# A nanobody against Klebsiella alpha-amylase

An arginine stands beside a largely hydrophobic patch of strands on Klebsiella alpha-amylase, bringing a positive charge to the site that this nanobody (VHH) is modelled to cover. All structures and binding changes here are predicted by computation, and none is measured.

The target sequence, which may be a single domain of the enzyme, is MGVQTLWFDHPNCIAFSRSGTDDDPGCVVIMSNGDEGEKTLTLGENYGNKRWRDFLGNREEIVETDGEGCATFTCNGGSVSVWVLEEVL

The starting nanobody is QVQLVESGGGLVQVGGSLRLSCVVSGSIDRLDLLGWYRQAPGKRREMVADIFEETFPVYAGSVKGRFTISRDNAKKTSYLQMNNVKPEDTGVYYCRLLNYGIYWGQGTQVTVSS

Co-folded model of the target and the binder:
């Protein structure tokens, strides 16, 4: 099982991540029941310099993590995005 | 093996109501996100509603105030209550589970008639 990390620092926008395993590549989930949401988070260097796409198709841009696995992940207002590594799509 | 089975679809008149259910079966110990998506003919699949645990629901703007998502974790079931339906709500409704992976149901047809 991957490790789950939670970011619940805003009443209308939450995020969580799951680290990958051999069978499951991991993901970053952002959801907002208010305005457009964003969370800047660091996933660690194992996820450095990676390209992420919204697997659910609610966002069309690509998010890129820096060398330390840091990026700002987003979702539409009243929506959810499930960001996964583009390489596993 | 995890399976999602939607039910409750059918024909409904404009302004009417319909309740969809999605039962998750298989050996599953976490139900992080249960959601509902829909796809109208000739359009992309779009989010309708999603819910984290039993307390954090999210709705697309086009359905907010008319649809209600809920879940019963003991029954591994998600519900979508559709009220005051409109012709644009017509489409195939898909249940989606996110936990260690992402799982989709086969879909249930909802047709709104005047």
């Amino acid at each position: 099982m991957g490790v789950q990390t939670l970011w619940f620092d805003h009443p209308n926008c939450i995020a969580f991540s799951r680290s990958g395993t051999d069978d499951d590549p991991g993901c970053v989930v952002i959801m907002s029941n208010g305005d457009e949401g964003e969370k800047t988070l660091t996933l660690g260097e194992n996820y450095g310099n990676k390209r992420w796409r919204d697997f659910l198709g609610n966002r069309e841009e690509i998010v890129e993590t820096d060398g330390e696995g840091c990026a700002t992940f987003t979702c539409n207002g009243g929506s959810v995005s499930v960001w996964v590594l583009e390489e596993v799509l | 093996q995890v399976q999602l089975v939607e039910s409750g679809g059918g024909l409904v008149q404009v302004g009417g109501s319909l309740r969809l259910s999605c039962v998750v079966s298989g050996s599953i110990d976490r139900l992080d996100l249960l959601g509902w998506y829909r796809q109208a003919p000739g359009k992309r699949r779009e989010m309708v509603a999603d819910i984290f645990e039993e307390t954090f629901p999210v709705y697309a703007g086009s359905v907010k105030g008319r649809f209600t998502i809920s879940r019963d974790n003991a029954k591994k079931t998600s519900y979508l209550q559709m009220n005051n339906v409109k012709p644009e709500d017509t489409g195939v409704y898909y249940c989606r589970l996110l936990n260690y992976g992402i799982y989709w149901g086969q879909g249930t047809q909802v047709t709104v008639s005047s």

Numbering is sequential along each chain and follows no antibody scheme. Every swap is in the binder, and each variant is built on and compared with the baseline, the best design so far.

## Asp32→Tyr and Phe56→Leu

Asp32 in CDR1 forms a salt bridge with target Arg18 and rests on Phe16, while Phe56 in CDR2 covers the target's Asn12, Ile14, Met31 and Asn33. This pair is predicted to weaken the interaction greatly. No reliable pose emerges, so neither swap can be singled out.

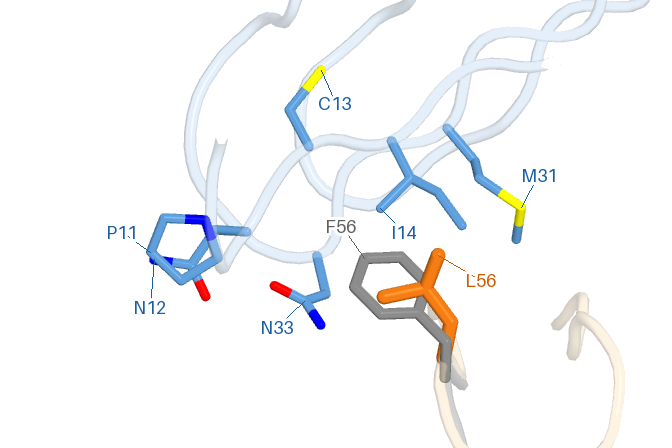
Phe56→Leu, with the variant laid onto the earlier pose near target Asn12, Ile14 and Met31, shows the old side chain in gray, the new in orange and the target in blue. Here and below, any dashes link polar atoms that lie close in one sampled model; the text counts only contacts that most of the models share.

## Leu98→Tyr

Leu98 in CDR3 lies against target Phe16 and Val82. In this variant, predicted recognition of the target improves over the baseline. Tyrosine keeps the target's Val82 and trades Phe16 for Cys27 and Phe55, while binder Arg96 and Ile102 settle onto target Leu56. The larger ring probably spans this nonpolar surface better. Tyr98 is carried forward.

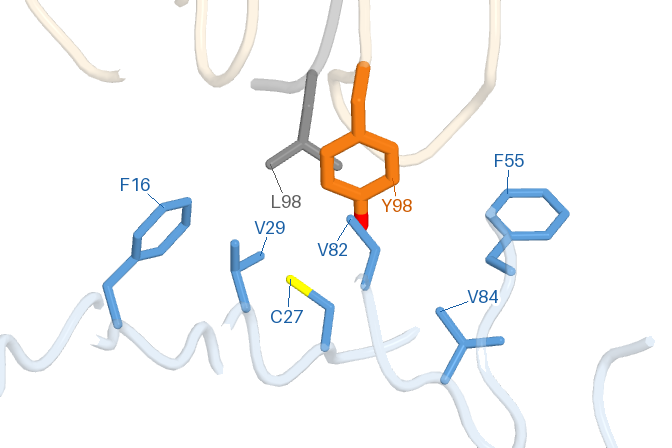
Leu98→Tyr is shown with target Phe16, Cys27, Phe55 and Val82.

## Pro57→Asn

Pro57 in CDR2 only grazes target Asn33. Against the baseline, the swap likely ties on predicted binding. Asparagine makes the same glancing contact, which suggests that this side chain contributes little. Proline stays.

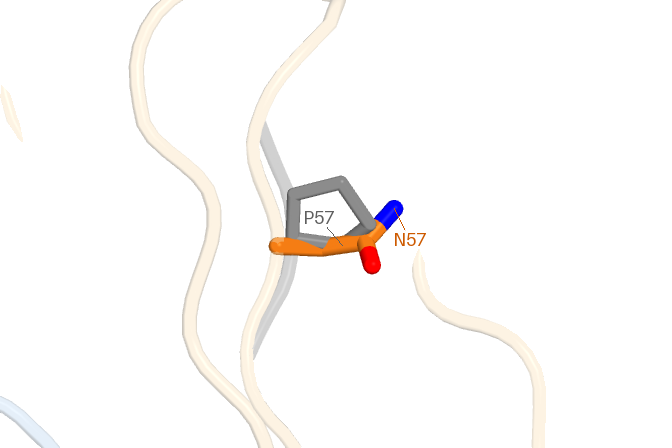
Pro57→Asn is shown with no target residue near enough to draw.

## Phe52→Tyr

Phe52 in CDR2 nestles among the target's Phe8, Ile14, Phe16 and Met31. The thing to know about this swap is that it leaves the modelled interaction about where it was. The ring keeps its partners and the hydroxyl adds a hydrogen bond to target Gln4, perhaps only repaying the cost of leaving water. Phenylalanine stays.

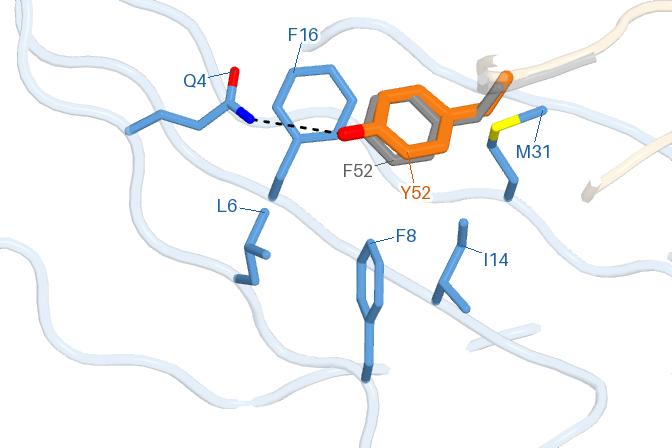
Phe52→Tyr is shown with target Gln4, Phe8, Ile14, Phe16 and Met31.

## Tyr98→Glu and Ile102→Leu

In CDR3, Tyr98 contacts target Cys27, Phe55 and Val82, and Ile102 contacts target Phe55 and Leu56. Predicted recognition is far poorer than in the baseline. Leu102 keeps both partners, whereas Glu98 forms a salt bridge with target Arg18 and retains only Val82 of its old neighbours. The lost ring is the likelier cause, though the swaps come together.

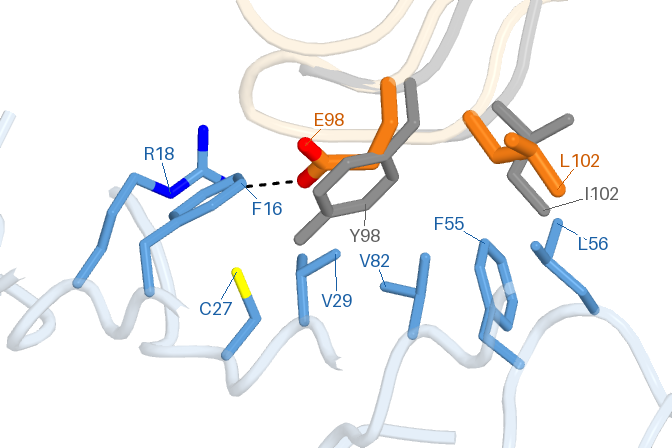
Tyr98→Glu and Ile102→Leu are shown with target Arg18, Phe55, Leu56 and Val82.

## Asp50→Trp and Tyr98→Arg

Asp50 in CDR2 touches target Val80, and Tyr98 covers the patch around target Val82. This pair likely loses heavily on predicted binding. The model finds no convincing pose. Crowding by tryptophan or a positive charge on a nonpolar patch could each be responsible.

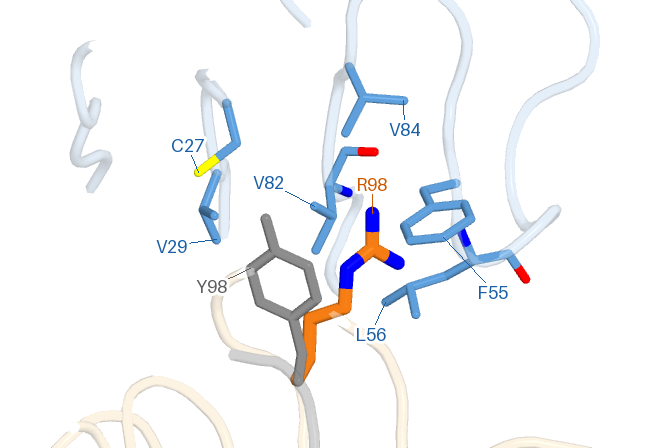
Tyr98→Arg, with the variant laid onto the earlier pose, is shown near target Cys27, Phe55 and Val82.

## Asp32→Trp and Asn99→Gln

Asp32 pairs with target Arg18, which Asn99 in CDR3 just brushes. Together the swaps are predicted to weaken the interaction. Trp32 hydrogen-bonds to target Gln4 and lies across Phe16, Arg18, Cys27 and Val29, while Gln99 only skims target Met1. The added packing may not make up for the lost salt bridge, but neither swap is tested alone.

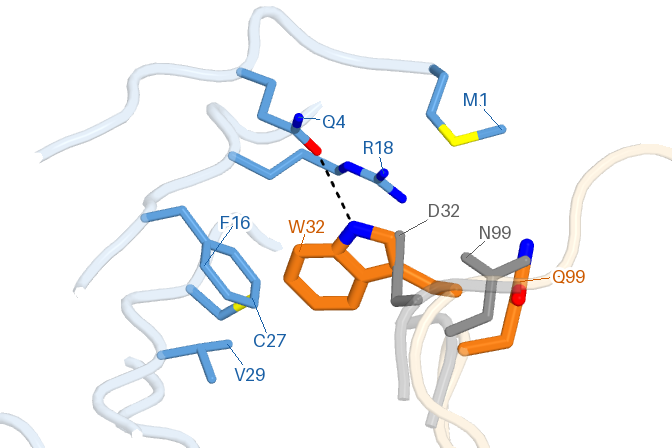
Asp32→Trp and Asn99→Gln are shown with target Met1, Gln4, Phe16 and Arg18.

## Tyr98→Ile and Tyr100→Asn

Tyr98 sits on target Cys27, Phe55 and Val82, and its CDR3 neighbour Tyr100 on target Arg18, Asp24 and Pro25. Modelled recognition falls below the baseline. Ile98 reaches only Val82, and Asn100 hardly meets the old partners. Both smaller side chains cover less of the target, so both may contribute.

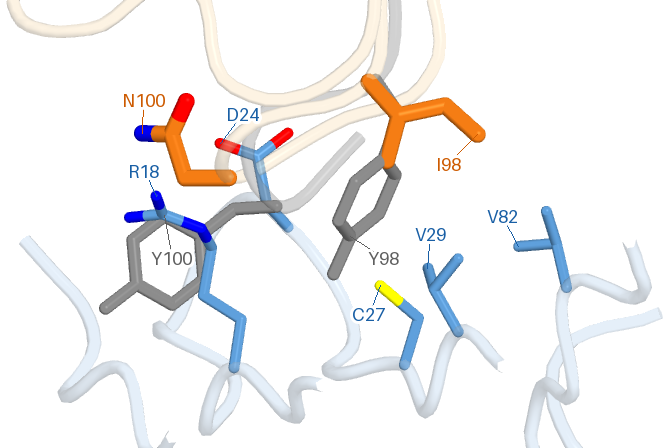
Tyr98→Ile and Tyr100→Asn, with the old binder laid onto the new pose, are shown near target Arg18, Asp24 and Val82.

## Leu33→Ile and Tyr98→Asp

Leu33 in CDR1 touches target Met31, and Tyr98 bridges target Cys27, Phe55 and Val82. Against the baseline, the pair is expected to lose by a wide margin. Ile33 keeps Met31 and adds target Phe16. Asp98 gives up the ring's packing for a salt bridge and a backbone hydrogen bond with target Arg18, apparently a poor trade, much as with glutamate.

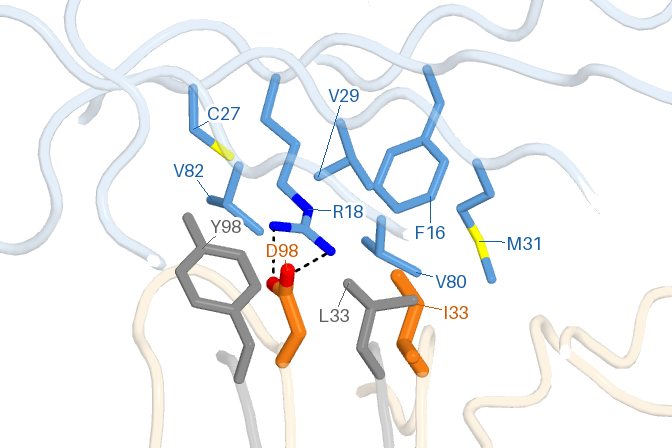
Leu33→Ile and Tyr98→Asp are shown with target Phe16, Arg18, Met31 and Val82.

## Phe56→Leu

In the current baseline, Phe56 lies over target Asn12, Ile14 and Met31. On its own, this swap weakens the predicted interaction. Leucine holds only Ile14, and binder Phe52 slips off target Phe8 and Ile14. The ring at position 56 thus seems both to cover the target and to help seat its neighbour.

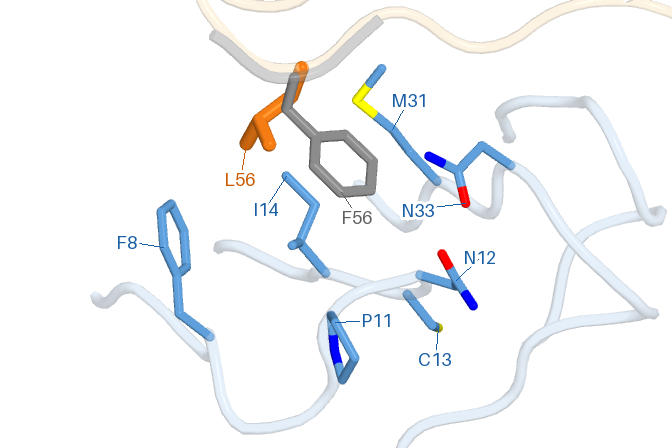
Phe56→Leu is shown with target Phe8, Asn12, Ile14 and Met31.

## Phe56→Asn and Tyr59→Trp

Phe56 rests on target Asn12, Ile14 and Met31, while Tyr59 in CDR2 scarcely reaches target Gly78. Recognition is predicted to be poorer than in the baseline. Trp59 leans on target Asn33 and makes a backbone hydrogen bond with it, but Asn56 has no lasting contact and binder Phe52 again loses target Ile14. The resemblance to the leucine variant points to the missing ring.

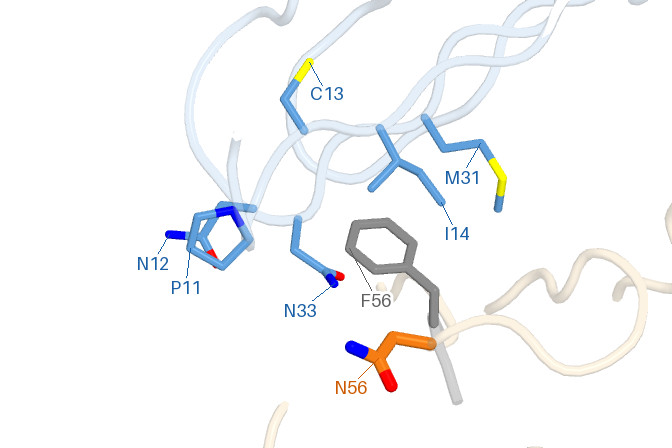
Phe56→Asn is shown with target Asn12, Ile14, Met31 and Asn33.

## Val58→Thr

Val58 in CDR2 fits against the target's Met31, Ser32, Asn33 and Ser79. This swap likely loses badly on computed binding, and no dependable pose is found. Threonine is close to valine in shape, so burying a hydroxyl may be the problem, though no contacts are available to confirm it.

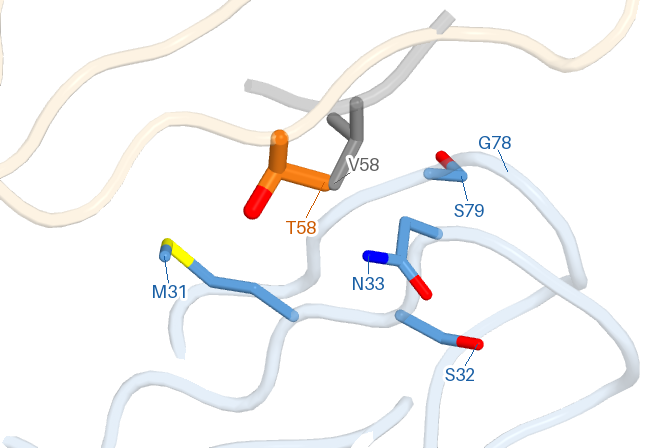
Val58→Thr is shown with target Met31, Ser32, Asn33 and Ser79.

## Leu33→Val and Arg96→Lys

Leu33 contacts target Met31, and Arg96 in CDR3 lies along target Leu56. The pair is predicted to weaken the interaction. Val33 keeps Met31 and gains target Phe16, but Lys96 nearly leaves Leu56, and binder Tyr98 exchanges target Phe55 for Val29. A looser hold by CDR3 on that target loop is plausible, whichever swap causes it.

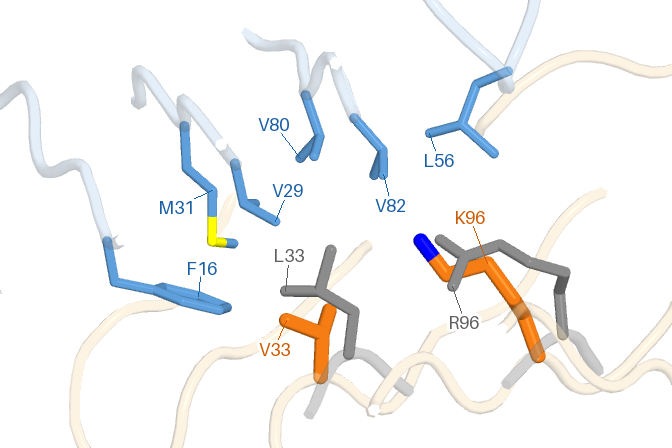
Leu33→Val and Arg96→Lys are shown with target Phe16, Met31 and Leu56.

## Tyr98→Asp

Here Tyr98, the partner of target Cys27, Phe55 and Val82, changes alone. Predicted recognition is much poorer than in the baseline, and the model settles on no trustworthy pose. Aspartate is therefore enough for a large loss, presumably because a short, charged side chain cannot cover the nonpolar patch.

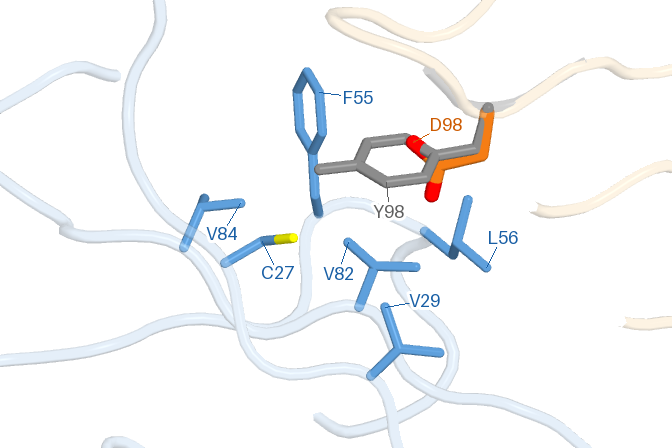
Tyr98→Asp, with the variant laid onto the earlier pose, is shown near target Cys27, Phe55 and Val82.

## Arg30→Pro

Arg30 in CDR1 hydrogen-bonds to target Gln4 and sits near the like charge of target Arg18. Against the baseline, the swap likely loses on predicted binding. Proline makes no stable contact, although binder Asp29 now pairs with Arg18. The lost hydrogen bond, or proline's constraint on the loop, may outweigh the relief from repulsion.

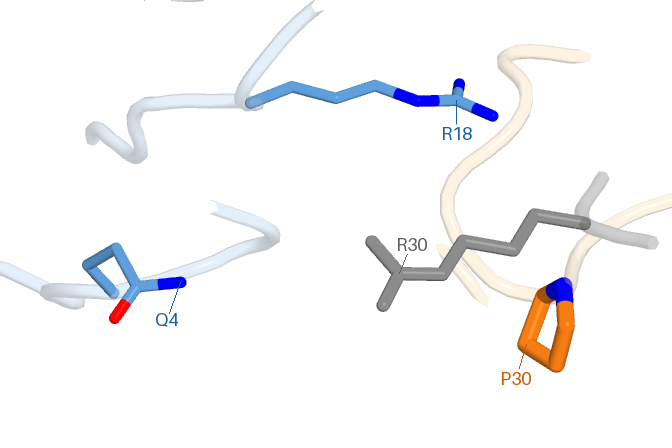
Arg30→Pro is shown with target Gln4 and Arg18.

## Val58→Met

Val58 is bordered by target Met31, Ser32, Asn33 and Ser79. The thing to know about this swap is that it strengthens the modelled interaction. Methionine drops Ser32 but extends to target Gly78 and Val80, and binder Tyr59 gains a backbone-to-backbone hydrogen bond with Gly78. Binder Leu33 also shifts from target Met31 to Val80. A longer, flexible, nonpolar side chain seems to fill this space better. Met58 is carried forward.

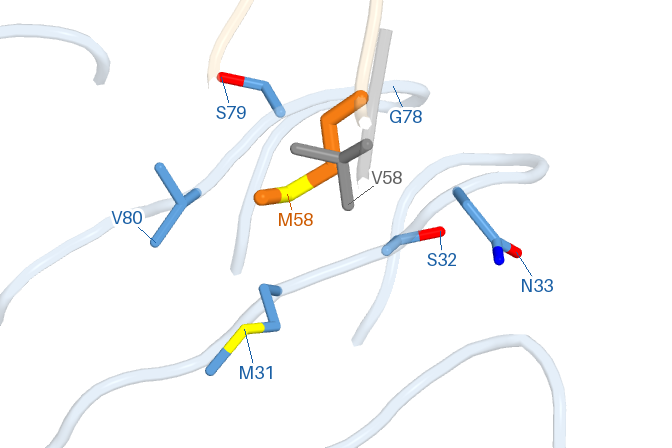
Val58→Met is shown with target Met31, Asn33, Gly78, Ser79 and Val80.

## Leu33→Ile and Ile102→Leu

Leu33 now touches target Val80, and Ile102 touches target Phe55 and Leu56. In this variant, predicted recognition improves over the baseline. Ile33 stays on Val80 and Leu102 keeps only Leu56. Binder Phe56 regains target Asn12, while binder Met58 and Asp50 leave target Val80 and the Tyr59 hydrogen bond disappears. These contacts do not explain the gain, and neither swap can claim it alone. Both are kept, and their earlier predicted losses probably reflect the acidic residues at position 98 that accompanied them.

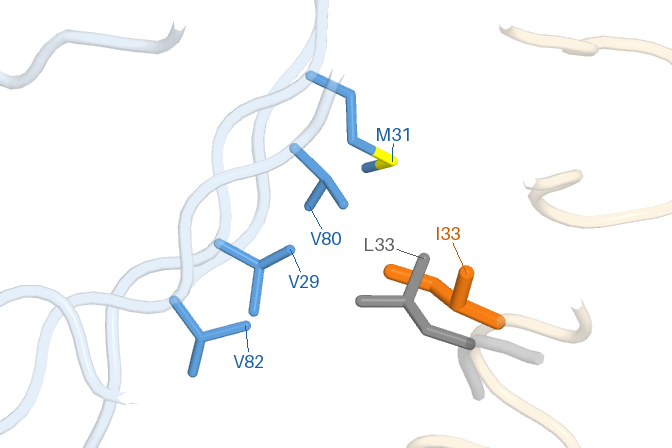
Leu33→Ile is shown with target Val29, Met31, Val80 and Val82.

## What the target wants from a binder

The best design overall carries Leu33→Ile, Val58→Met, Leu98→Tyr and Ile102→Leu. It is predicted to bind far better than the starting nanobody, with moderate confidence in the modelled interface.

Its sequence is QVQLVESGGGLVQVGGSLRLSCVVSGSIDRLDILGWYRQAPGKRREMVADIFEETFPMYAGSVKGRFTISRDNAKKTSYLQMNNVKPEDTGVYYCRLYNYGLYWGQGTQVTVSS

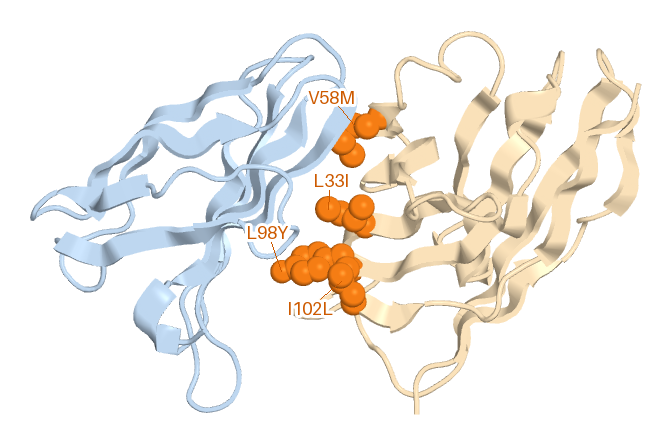
The final complex shows the target in pale blue, the binder in pale orange and the side chains that differ from the start as orange spheres.

The predictions favor broad aromatic and nonpolar coverage of the target's strands. Binder position 98 does best with tyrosine against target Phe55 and Val82. Positions 52 and 56 suit aromatic rings around target Ile14 and Met31, with phenylalanine and tyrosine about equal at 52. Position 58 prefers methionine, lying between target Met31 and Ser79. Ile33 and Leu102 are favored as a pair, on target Val80 and Leu56 respectively.

Around target Arg18, the predictions support keeping the binder's Asp32 salt bridge, the Arg30 hydrogen bond to target Gln4, and Tyr100, although only Arg30 is tested alone. They argue against charge at position 98, smaller side chains at 56, threonine at 58 and proline at 30. In these models, a new salt bridge or hydrogen bond does not compensate for lost aromatic packing.